Target, a DUF3572 family protein: MIDSTGHRISAEQAEEIATQALVQMTSDPEQVGRFLATSGIGPEAIRTAAAEPGFLAGVLEFYMSDEALLLAFCENAGIRPTMIAAARHVLAKDLPNDA

Starting antibody Fv: VH: QVQLVQSGAEVKKPGSSVKVSCKASGGTLDNYKLGWVRQAPGQGLEWVGSVLPILDTANYARKFQGRVTITADKSSNIAYMELTSLRFEDTAVYYCARSHFDVGALSSSSEEYRKYVWGQGTTVTVSS VL: QSALTQPPSASGSPGQSVTISCTGTYNDVGNDNFFSWYQQHAGKVPKLMIFEDSNRPSGVPDRFSGSKSGNTASLTVSGLQAEDEADYYCSSYFGIRYGLVFGGGTKLTVL

Folding the sequences together gives this model.
Amino acid sequence: MIDSTGHRISAEQAEEIATQALVQMTSDPEQVGRFLATSGIGPEAIRTAAAEPGFLAGVLEFYMSDEALLLAFCENAGIRPTMIAAARHVLAKDLPNDA
Amino acid sequence: QVQLVQSGAEVKKPGSSVKVSCKASGGTLDNYKLGWVRQAPGQGLEWVGSVLPILDTANYARKFQGRVTITADKSSNIAYMELTSLRFEDTAVYYCARSHFDVGALSSSSEEYRKYVWGQGTTVTVSS
Amino acid sequence: QSALTQPPSASGSPGQSVTISCTGTYNDVGNDNFFSWYQQHAGKVPKLMIFEDSNRPSGVPDRFSGSKSGNTASLTVSGLQAEDEADYYCSSYFGIRYGLVFGGGTKLTVL
Repeated sequence: MIDSTGHRISAEQAEEIATQALVQMTSDPEQVGRFLATSGIGPEAIRTAAAEPGFLAGVLEFYMSDEALLLAFCENAGIRPTMIAAARHVLAKDLPNDA
Repeated sequence: QVQLVQSGAEVKKPGSSVKVSCKASGGTLDNYKLGWVRQAPGQGLEWVGSVLPILDTANYARKFQGRVTITADKSSNIAYMELTSLRFEDTAVYYCARSHFDVGALSSSSEEYRKYVWGQGTTVTVSS
Repeated sequence: QSALTQPPSASGSPGQSVTISCTGTYNDVGNDNFFSWYQQHAGKVPKLMIFEDSNRPSGVPDRFSGSKSGNTASLTVSGLQAEDEADYYCSSYFGIRYGLVFGGGTKLTVL
């Protein structure tokens, strides 16, 4: 996947961005609560779910649905919001390695 | 500068377990992915799995699923890899490696991306 | 067997260029993956030489270069020197399901 500036976003980069977003979110109990409420999982499931690419895509979708959260994260991480969309796309792609 | 120091060599019998430690000094493990890679005698590098201590998550190569547990103790700054039901083919040097990508930092340079700090290796010999 | 195939050996004389290949062994998944290259001298830990297909970490000589075409990554060592004699491994991250994968390694001999 190539972001809007022509840079490729690897699966590892997408995972790292989403992981950083998850770590930042977990530092704020209110944001964690909102995410869990919308995602339908319990707090104890986060550790297991964090090993799934679909979960990480969902974390980025949560950020993308909240402009203030998204922009704060991007500013802190030094990345453009378009990289979040690219990372989410890569993580949601979920290559069909079973085929 | 962070350094990773691993526990000493181990000689184990088939069917037993081994737990290798990896202690960080001059830096932390908390915000960094820490992986385990092994190398059997005369053979190539093989990824075993990784842990991200701040989220307490681990990911394992399918070959080792069910036999390996990778953990980290944030308070002591030590990570562990435990491999059970040991076989002769598990004889290898086991390396821990910490990424330079800090998931808690504001940003990182491209030079930090994909660089790793490696431990010195721990030789595990499975012998009857 | 590894999902990344390398030739088991390569050789060249001092001053020459040698290219080591690394190819994904199934489907076109490797087309979208970044590749890294590691150098390992006997008895030493691996050292990162190339990341993201073609980038050199600080401290790696510019005679080491990387490229990628499709699912095949290449490491080229130009101006070959005796100290370049080592094993070279490609690596790529194939997502959470498959994790980090290493090629089988290439022993580079300087003649």

The site was mostly helical. It ran along target Ala11 to Thr26, with a second patch from Ile46 to Phe55 and loop residues such as Arg8 and Lys93 at its edges. At the start, VH Lys33 formed a salt bridge with target Glu15, VH Asp56 with target Arg47, and VL Asp32 with target Lys93, while VH Ile54 and Leu55 covered target Val23.

Binder residues carry a VH or VL label and are numbered sequentially along each chain. All structures and effects on binding were computed, and none was measured. Each design was compared with the reference, meaning the best design so far.

## Design 1: VH 101

VH Phe101 to Lys, in CDR-H3, left predicted binding about the same and was not kept. The ring had rested against target Glu16. Lysine preserved that contact and added a salt bridge, but the pose shifted and VL Phe34 lost target Arg8, which may have offset any gain.

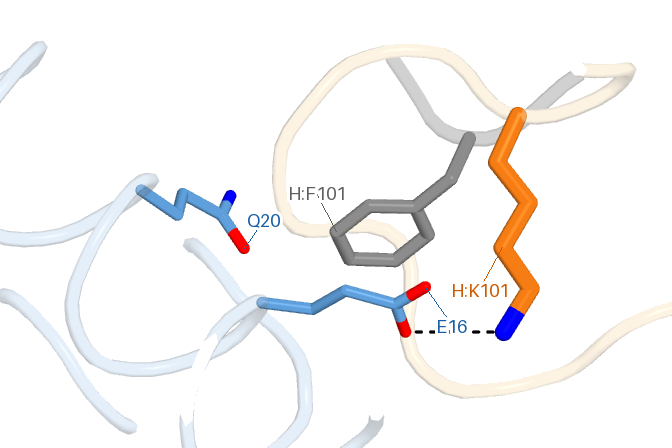
VH Phe101 to Lys near target Glu16 and Gln20, with the old side chain gray, the new one orange and target residues blue. Throughout, dashed lines are the polar contacts of just the one model drawn; a bond that most other predictions lack is treated as absent in the text.

## Design 2: VH 116

With VH Tyr116 to Asp, computed binding went down. This CDR-H3 tyrosine had only grazed target Glu12, and aspartate made no lasting contact. A negative charge may have been unwelcome so near the acidic helix.

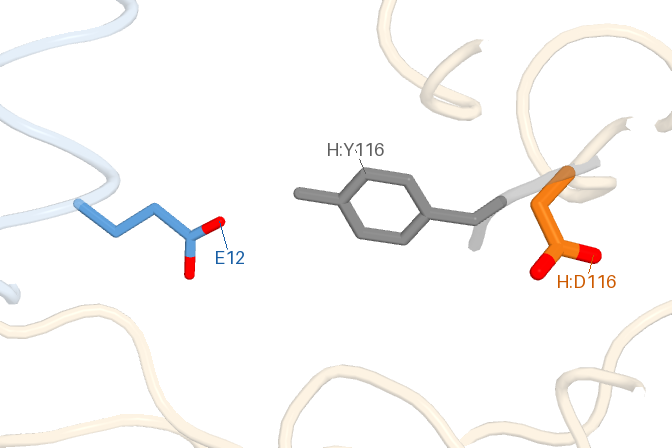
VH Tyr116 to Asp, shown with target Glu12.

## Design 3: VL 94

VL Phe94 to Leu came out ahead in the prediction and became the reference. In CDR-L3, phenylalanine had no steady target contact, and leucine merely brushed target Asp94. The pose shifted, however. VH Leu55 traded target Val23 for Phe55, and VH Val103 reached target Ile79, while contacts with target Arg47 and Ala51 were lost. The benefit was probably indirect, through a different seating of the hydrophobic loop residues.

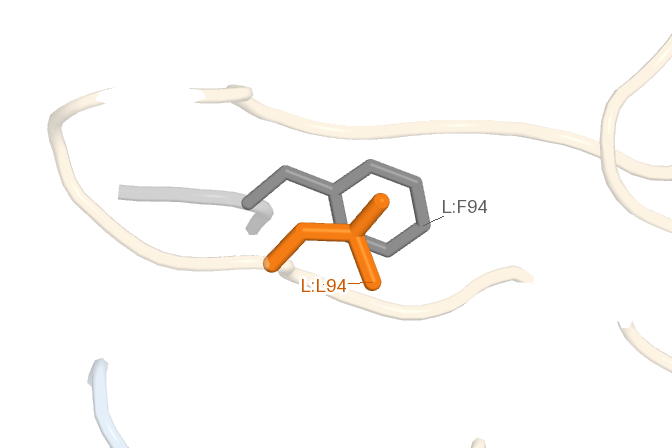
VL Phe94 to Leu, with no target residue close enough to draw.

## Design 4: VL 96

VL Ile96 to Leu was predicted to be harmless but no improvement, so isoleucine stayed. It had touched target Glu15 and Pro53 from CDR-L3, and leucine extended this to target Ala51, Glu52 and Leu56. As the pose moved, VH Leu55 lost target Phe55 and VH Val103 lost target Ile17, suggesting that packing was redistributed without a net gain.

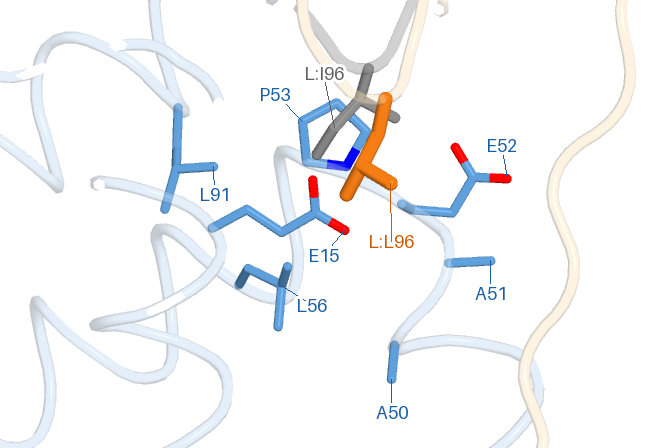
VL Ile96 to Leu among target Glu15, Ala51, Glu52, Pro53 and Leu56.

## Design 5: VL 97

Predicted binding was weaker with VL Arg97 to Trp. The CDR-L3 arginine had lain loosely along target Asp94 to Asn97. Tryptophan settled against target Pro53 and Pro96, a pairing that usually suits aromatic rings, but it may not have made up for losing a flexible positive group near target Asp94.

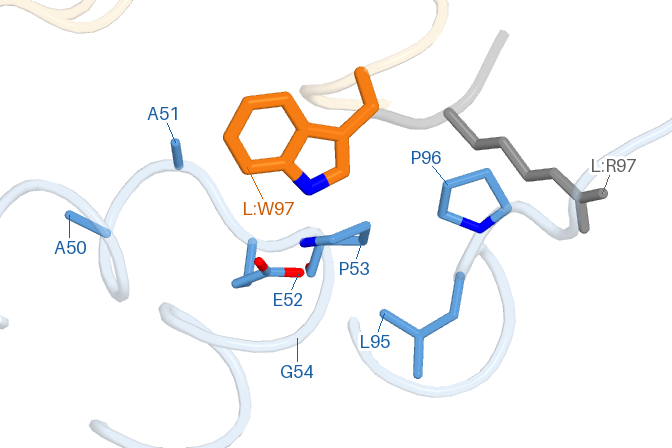
VL Arg97 to Trp beside target Glu52, Pro53, Leu95 and Pro96.

## Design 6: VL 97

VL Arg97 to Tyr ranked worse than the reference. Tyrosine exchanged arginine's light contacts for the same prolines, target Pro53 and Pro96, while VH Phe101 lost target Gln13. A smaller, more polar ring seemed no substitute for arginine either.

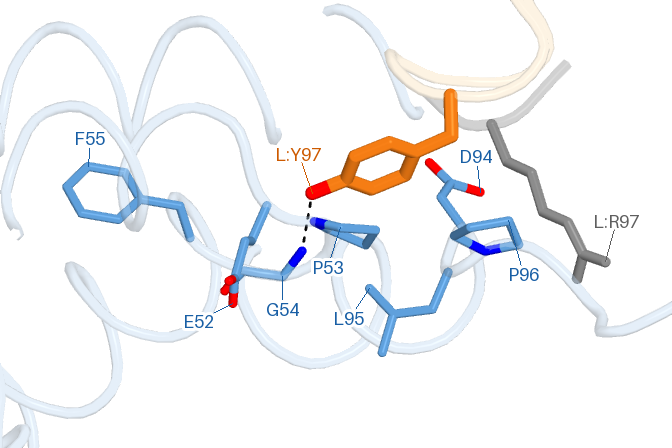
VL Arg97 to Tyr beside target Pro53, Asp94, Leu95 and Pro96.

## Design 7: VH 100

VH His100 to Thr was predicted to be harmful. Histidine had made only glancing contact with target Glu16, and threonine had no steady partner. The contacts explain little here, although a β-branched residue could have altered the shape of CDR-H3.

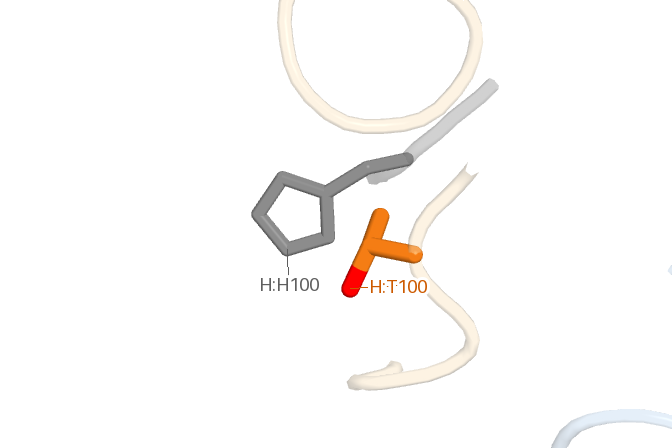
VH His100 to Thr, with the old binder laid onto the new pose and no target residue close enough to draw.

## Design 8: VH 57 and VH 114

VH Thr57 to Ser and VH Arg114 to Gln together came out behind in the prediction. In CDR-H2, threonine had fitted against target Ala50 and Ala51, whereas serine, lacking the methyl group, hydrogen-bonded to the backbone of target Arg47. In CDR-H3, glutamine gave up arginine's salt bridge with target Glu12. The pose shifted, and VH Leu55 lost target Phe55. Either edit could have been responsible.

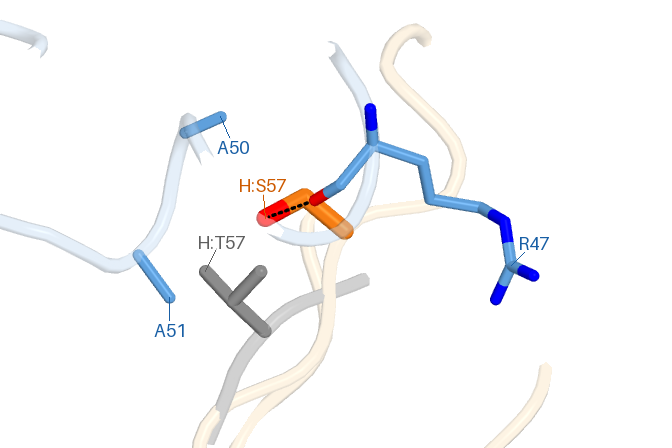
VH Thr57 to Ser near target Arg47, Ala50 and Ala51.

## Design 9: VL 97

Computed binding fell with VL Arg97 to Asn. In place of arginine's loose reach along target Asp94 to Asn97, asparagine just skimmed target Pro53 and Asp94. VH Gly104 also lost its backbone hydrogen bond with target Ala77. Since a small polar residue trailed as the rings had, bulk alone was an unlikely cause, and arginine's charge or reach probably mattered.

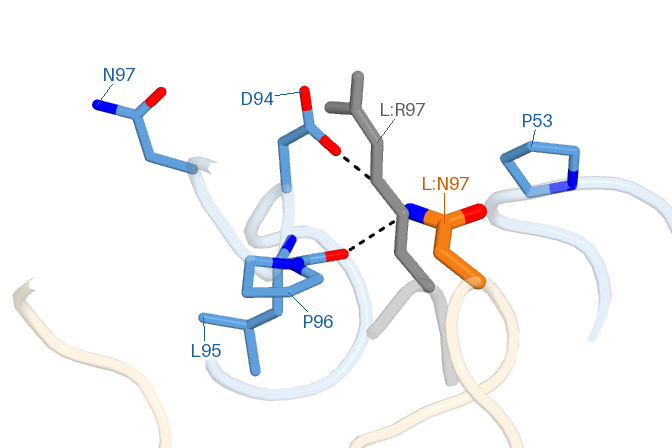
VL Arg97 to Asn near target Pro53 and Asp94 to Asn97.

## Design 10: VH 31

VH Asn31 to Gly, in CDR-H1, weakened predicted binding. Asparagine had lightly touched target Thr19 and Val23, while glycine made a backbone hydrogen bond to target Gln20. The contacts do not account for the decline, though glycine may have loosened the loop.

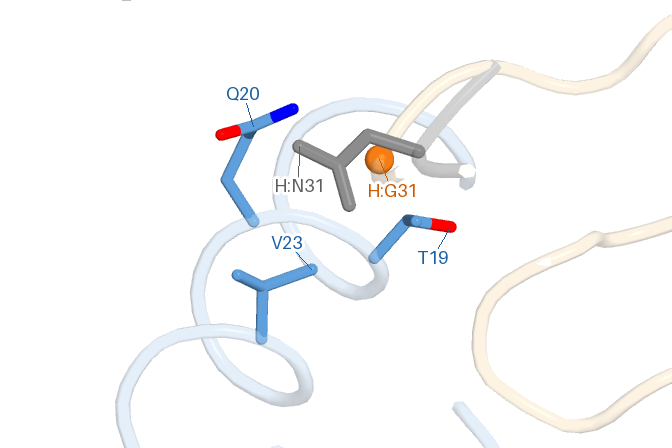
VH Asn31 to Gly facing target Thr19, Gln20 and Val23.

## Design 11: VL 34

With VL Phe34 to Arg, computed binding went up, and this design became the reference. The CDR-L1 ring had leaned on target Arg8 and Ser10. Arginine kept the serine contact and hydrogen-bonded to the backbone of target Arg8, so a long donor apparently suited this polar loop. Elsewhere, VL Lys68 was no longer close to the like charge of target Arg8, VH Asp56 gained a salt bridge with target Arg47, and VH Leu55 reached target Ile46.

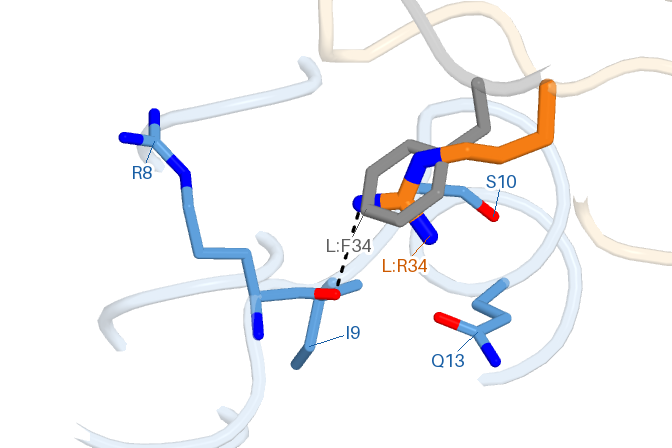
VL Phe34 to Arg alongside target Arg8, Ile9, Ser10 and Gln13.

## Design 12: VH 58

Predicted binding was far weaker after VH Ala58 to Thr. Alanine had scarcely met target Ala51, and threonine made no steady contact. Its neighbors lost more: VH Leu55 left target Ile46, and VH Asp56 lost its salt bridge and backbone hydrogen bond with target Arg47. The larger, branched side chain probably disturbed how CDR-H2 sat on the target.

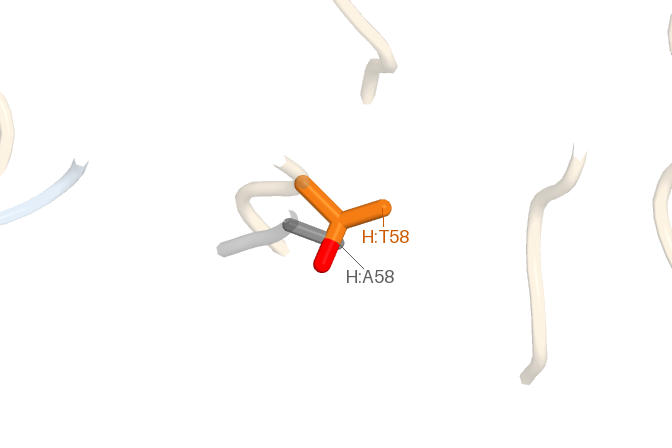
VH Ala58 to Thr, with no target residue close enough to draw.

## Design 13: VL 52 and VL 95

The combination of VL Glu52 to Asp and VL Gly95 to Ala ranked far worse. The CDR-L2 glutamate had hydrogen-bonded to target Ser10 and rested on target Gln13, despite the nearby like charge of target Glu12. The shorter aspartate only grazed target Gln13. In CDR-L3, alanine brushed target Asp94 as glycine had. Hydrogen bonds from VH Asp56 and Thr57 to target Arg47 also disappeared. Lost reach was a plausible cause, but so was a stiffer CDR-L3, and the edits were not separated.

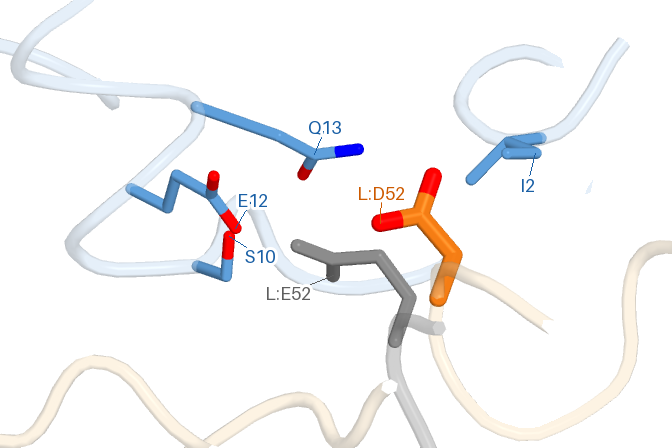
VL Glu52 to Asp near target Ser10, Glu12 and Gln13.

## Design 14: VH 114 and VL 33

VH Arg114 to Tyr with VL Asn33 to Ser gave stronger predicted binding, and both edits entered the reference. Tyrosine replaced arginine's salt bridges to target Glu12 and Glu16 with a hydrogen bond to Glu12. In CDR-L1, serine dropped asparagine's faint contact with target Ala11. Meanwhile, VH Phe101 gained target Glu12, VH Val103 gained target Glu16, and the VH Asn31 backbone bonded to target Gln20. A closer fit along the helix may have outweighed the lost charge pairs, though neither edit could be credited alone.

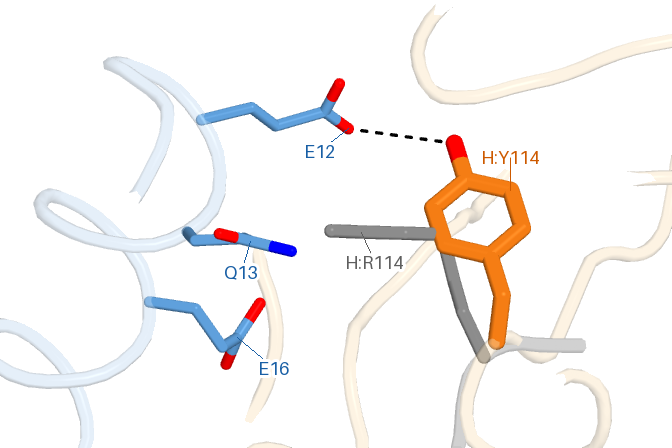
VH Arg114 to Tyr facing target Glu12, Gln13 and Glu16.

## Design 15: VH 31

VH Asn31 to Pro lowered computed binding. Proline touched target Val23 but lost the backbone hydrogen bond to target Gln20, and nearby VH Ile54, Thr57 and Asn59 each lost a contact. Glycine had made that bond and still trailed, so the asparagine side chain, or the loop shape it allowed, probably mattered too.

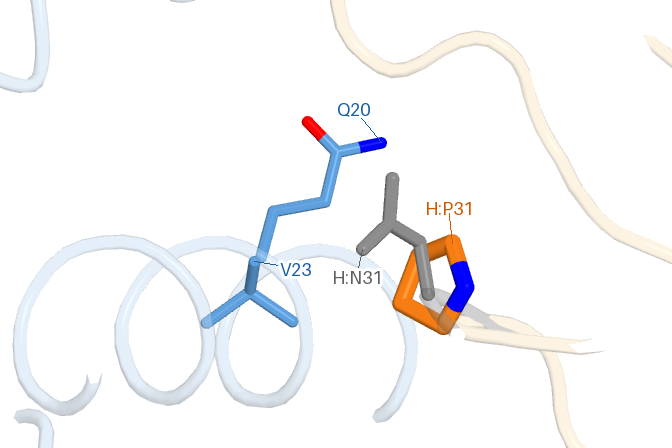
VH Asn31 to Pro near target Gln20 and Val23.

## The final design

Design 14 was the best overall and ranked far better than the start, with a confidently predicted interface. It carried VL Asn33 to Ser, VL Phe34 to Arg, VL Phe94 to Leu and VH Arg114 to Tyr.

Final sequence: VH: QVQLVQSGAEVKKPGSSVKVSCKASGGTLDNYKLGWVRQAPGQGLEWVGSVLPILDTANYARKFQGRVTITADKSSNIAYMELTSLRFEDTAVYYCARSHFDVGALSSSSEEYYKYVWGQGTTVTVSS VL: QSALTQPPSASGSPGQSVTISCTGTYNDVGNDSRFSWYQQHAGKVPKLMIFEDSNRPSGVPDRFSGSKSGNTASLTVSGLQAEDEADYYCSSYLGIRYGLVFGGGTKLTVL

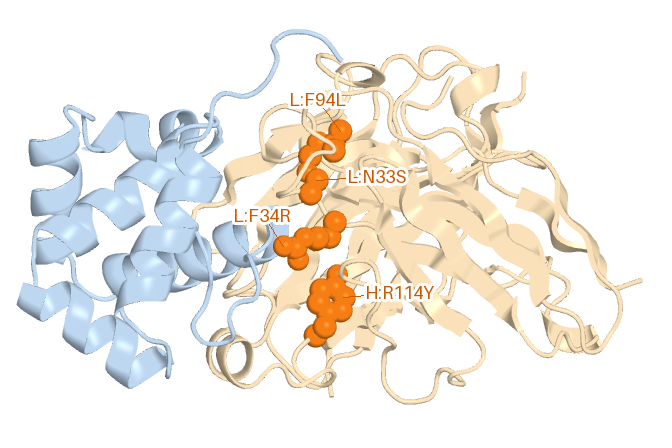
The whole final complex, with the target pale blue, the binder pale orange and side chains that differ from the start as orange spheres.

## What the predictions favored

The favored interface placed hydrophobic side chains on two patches. VH Ile54 and Leu55 covered target Leu22, Val23, Thr26, Ile46 and Phe55, while VH Val103 and Leu106 met target Ile17, Ile79 and Met83. VH Asp56 and Thr57 held target Arg47, with a small alanine preferred beside them at VH 58.

The acidic helix was met by VH Lys33 and VL Tyr93 at target Glu15, and by VH Phe101 and Tyr114 at target Glu12. At the polar edge, the predictions favored arginines at VL 34 and VL 97, with VL Asp32 pairing with target Arg8 and Lys93, and VL Glu52 reaching target Ser10 and Gln13. Leucine was preferred to phenylalanine at VL 94.

The predictions argued against threonine at VH 58 or VH 100, aspartate at VH 116, glycine or proline at VH 31, and rings or asparagine at VL 97. Shortening VL Glu52 or VH Thr57 was also suspect, though each was tested only in a pair. An extra salt bridge or wider packing did not reliably raise predicted binding, and the designs that advanced were those in which neighboring loops gained contacts as well.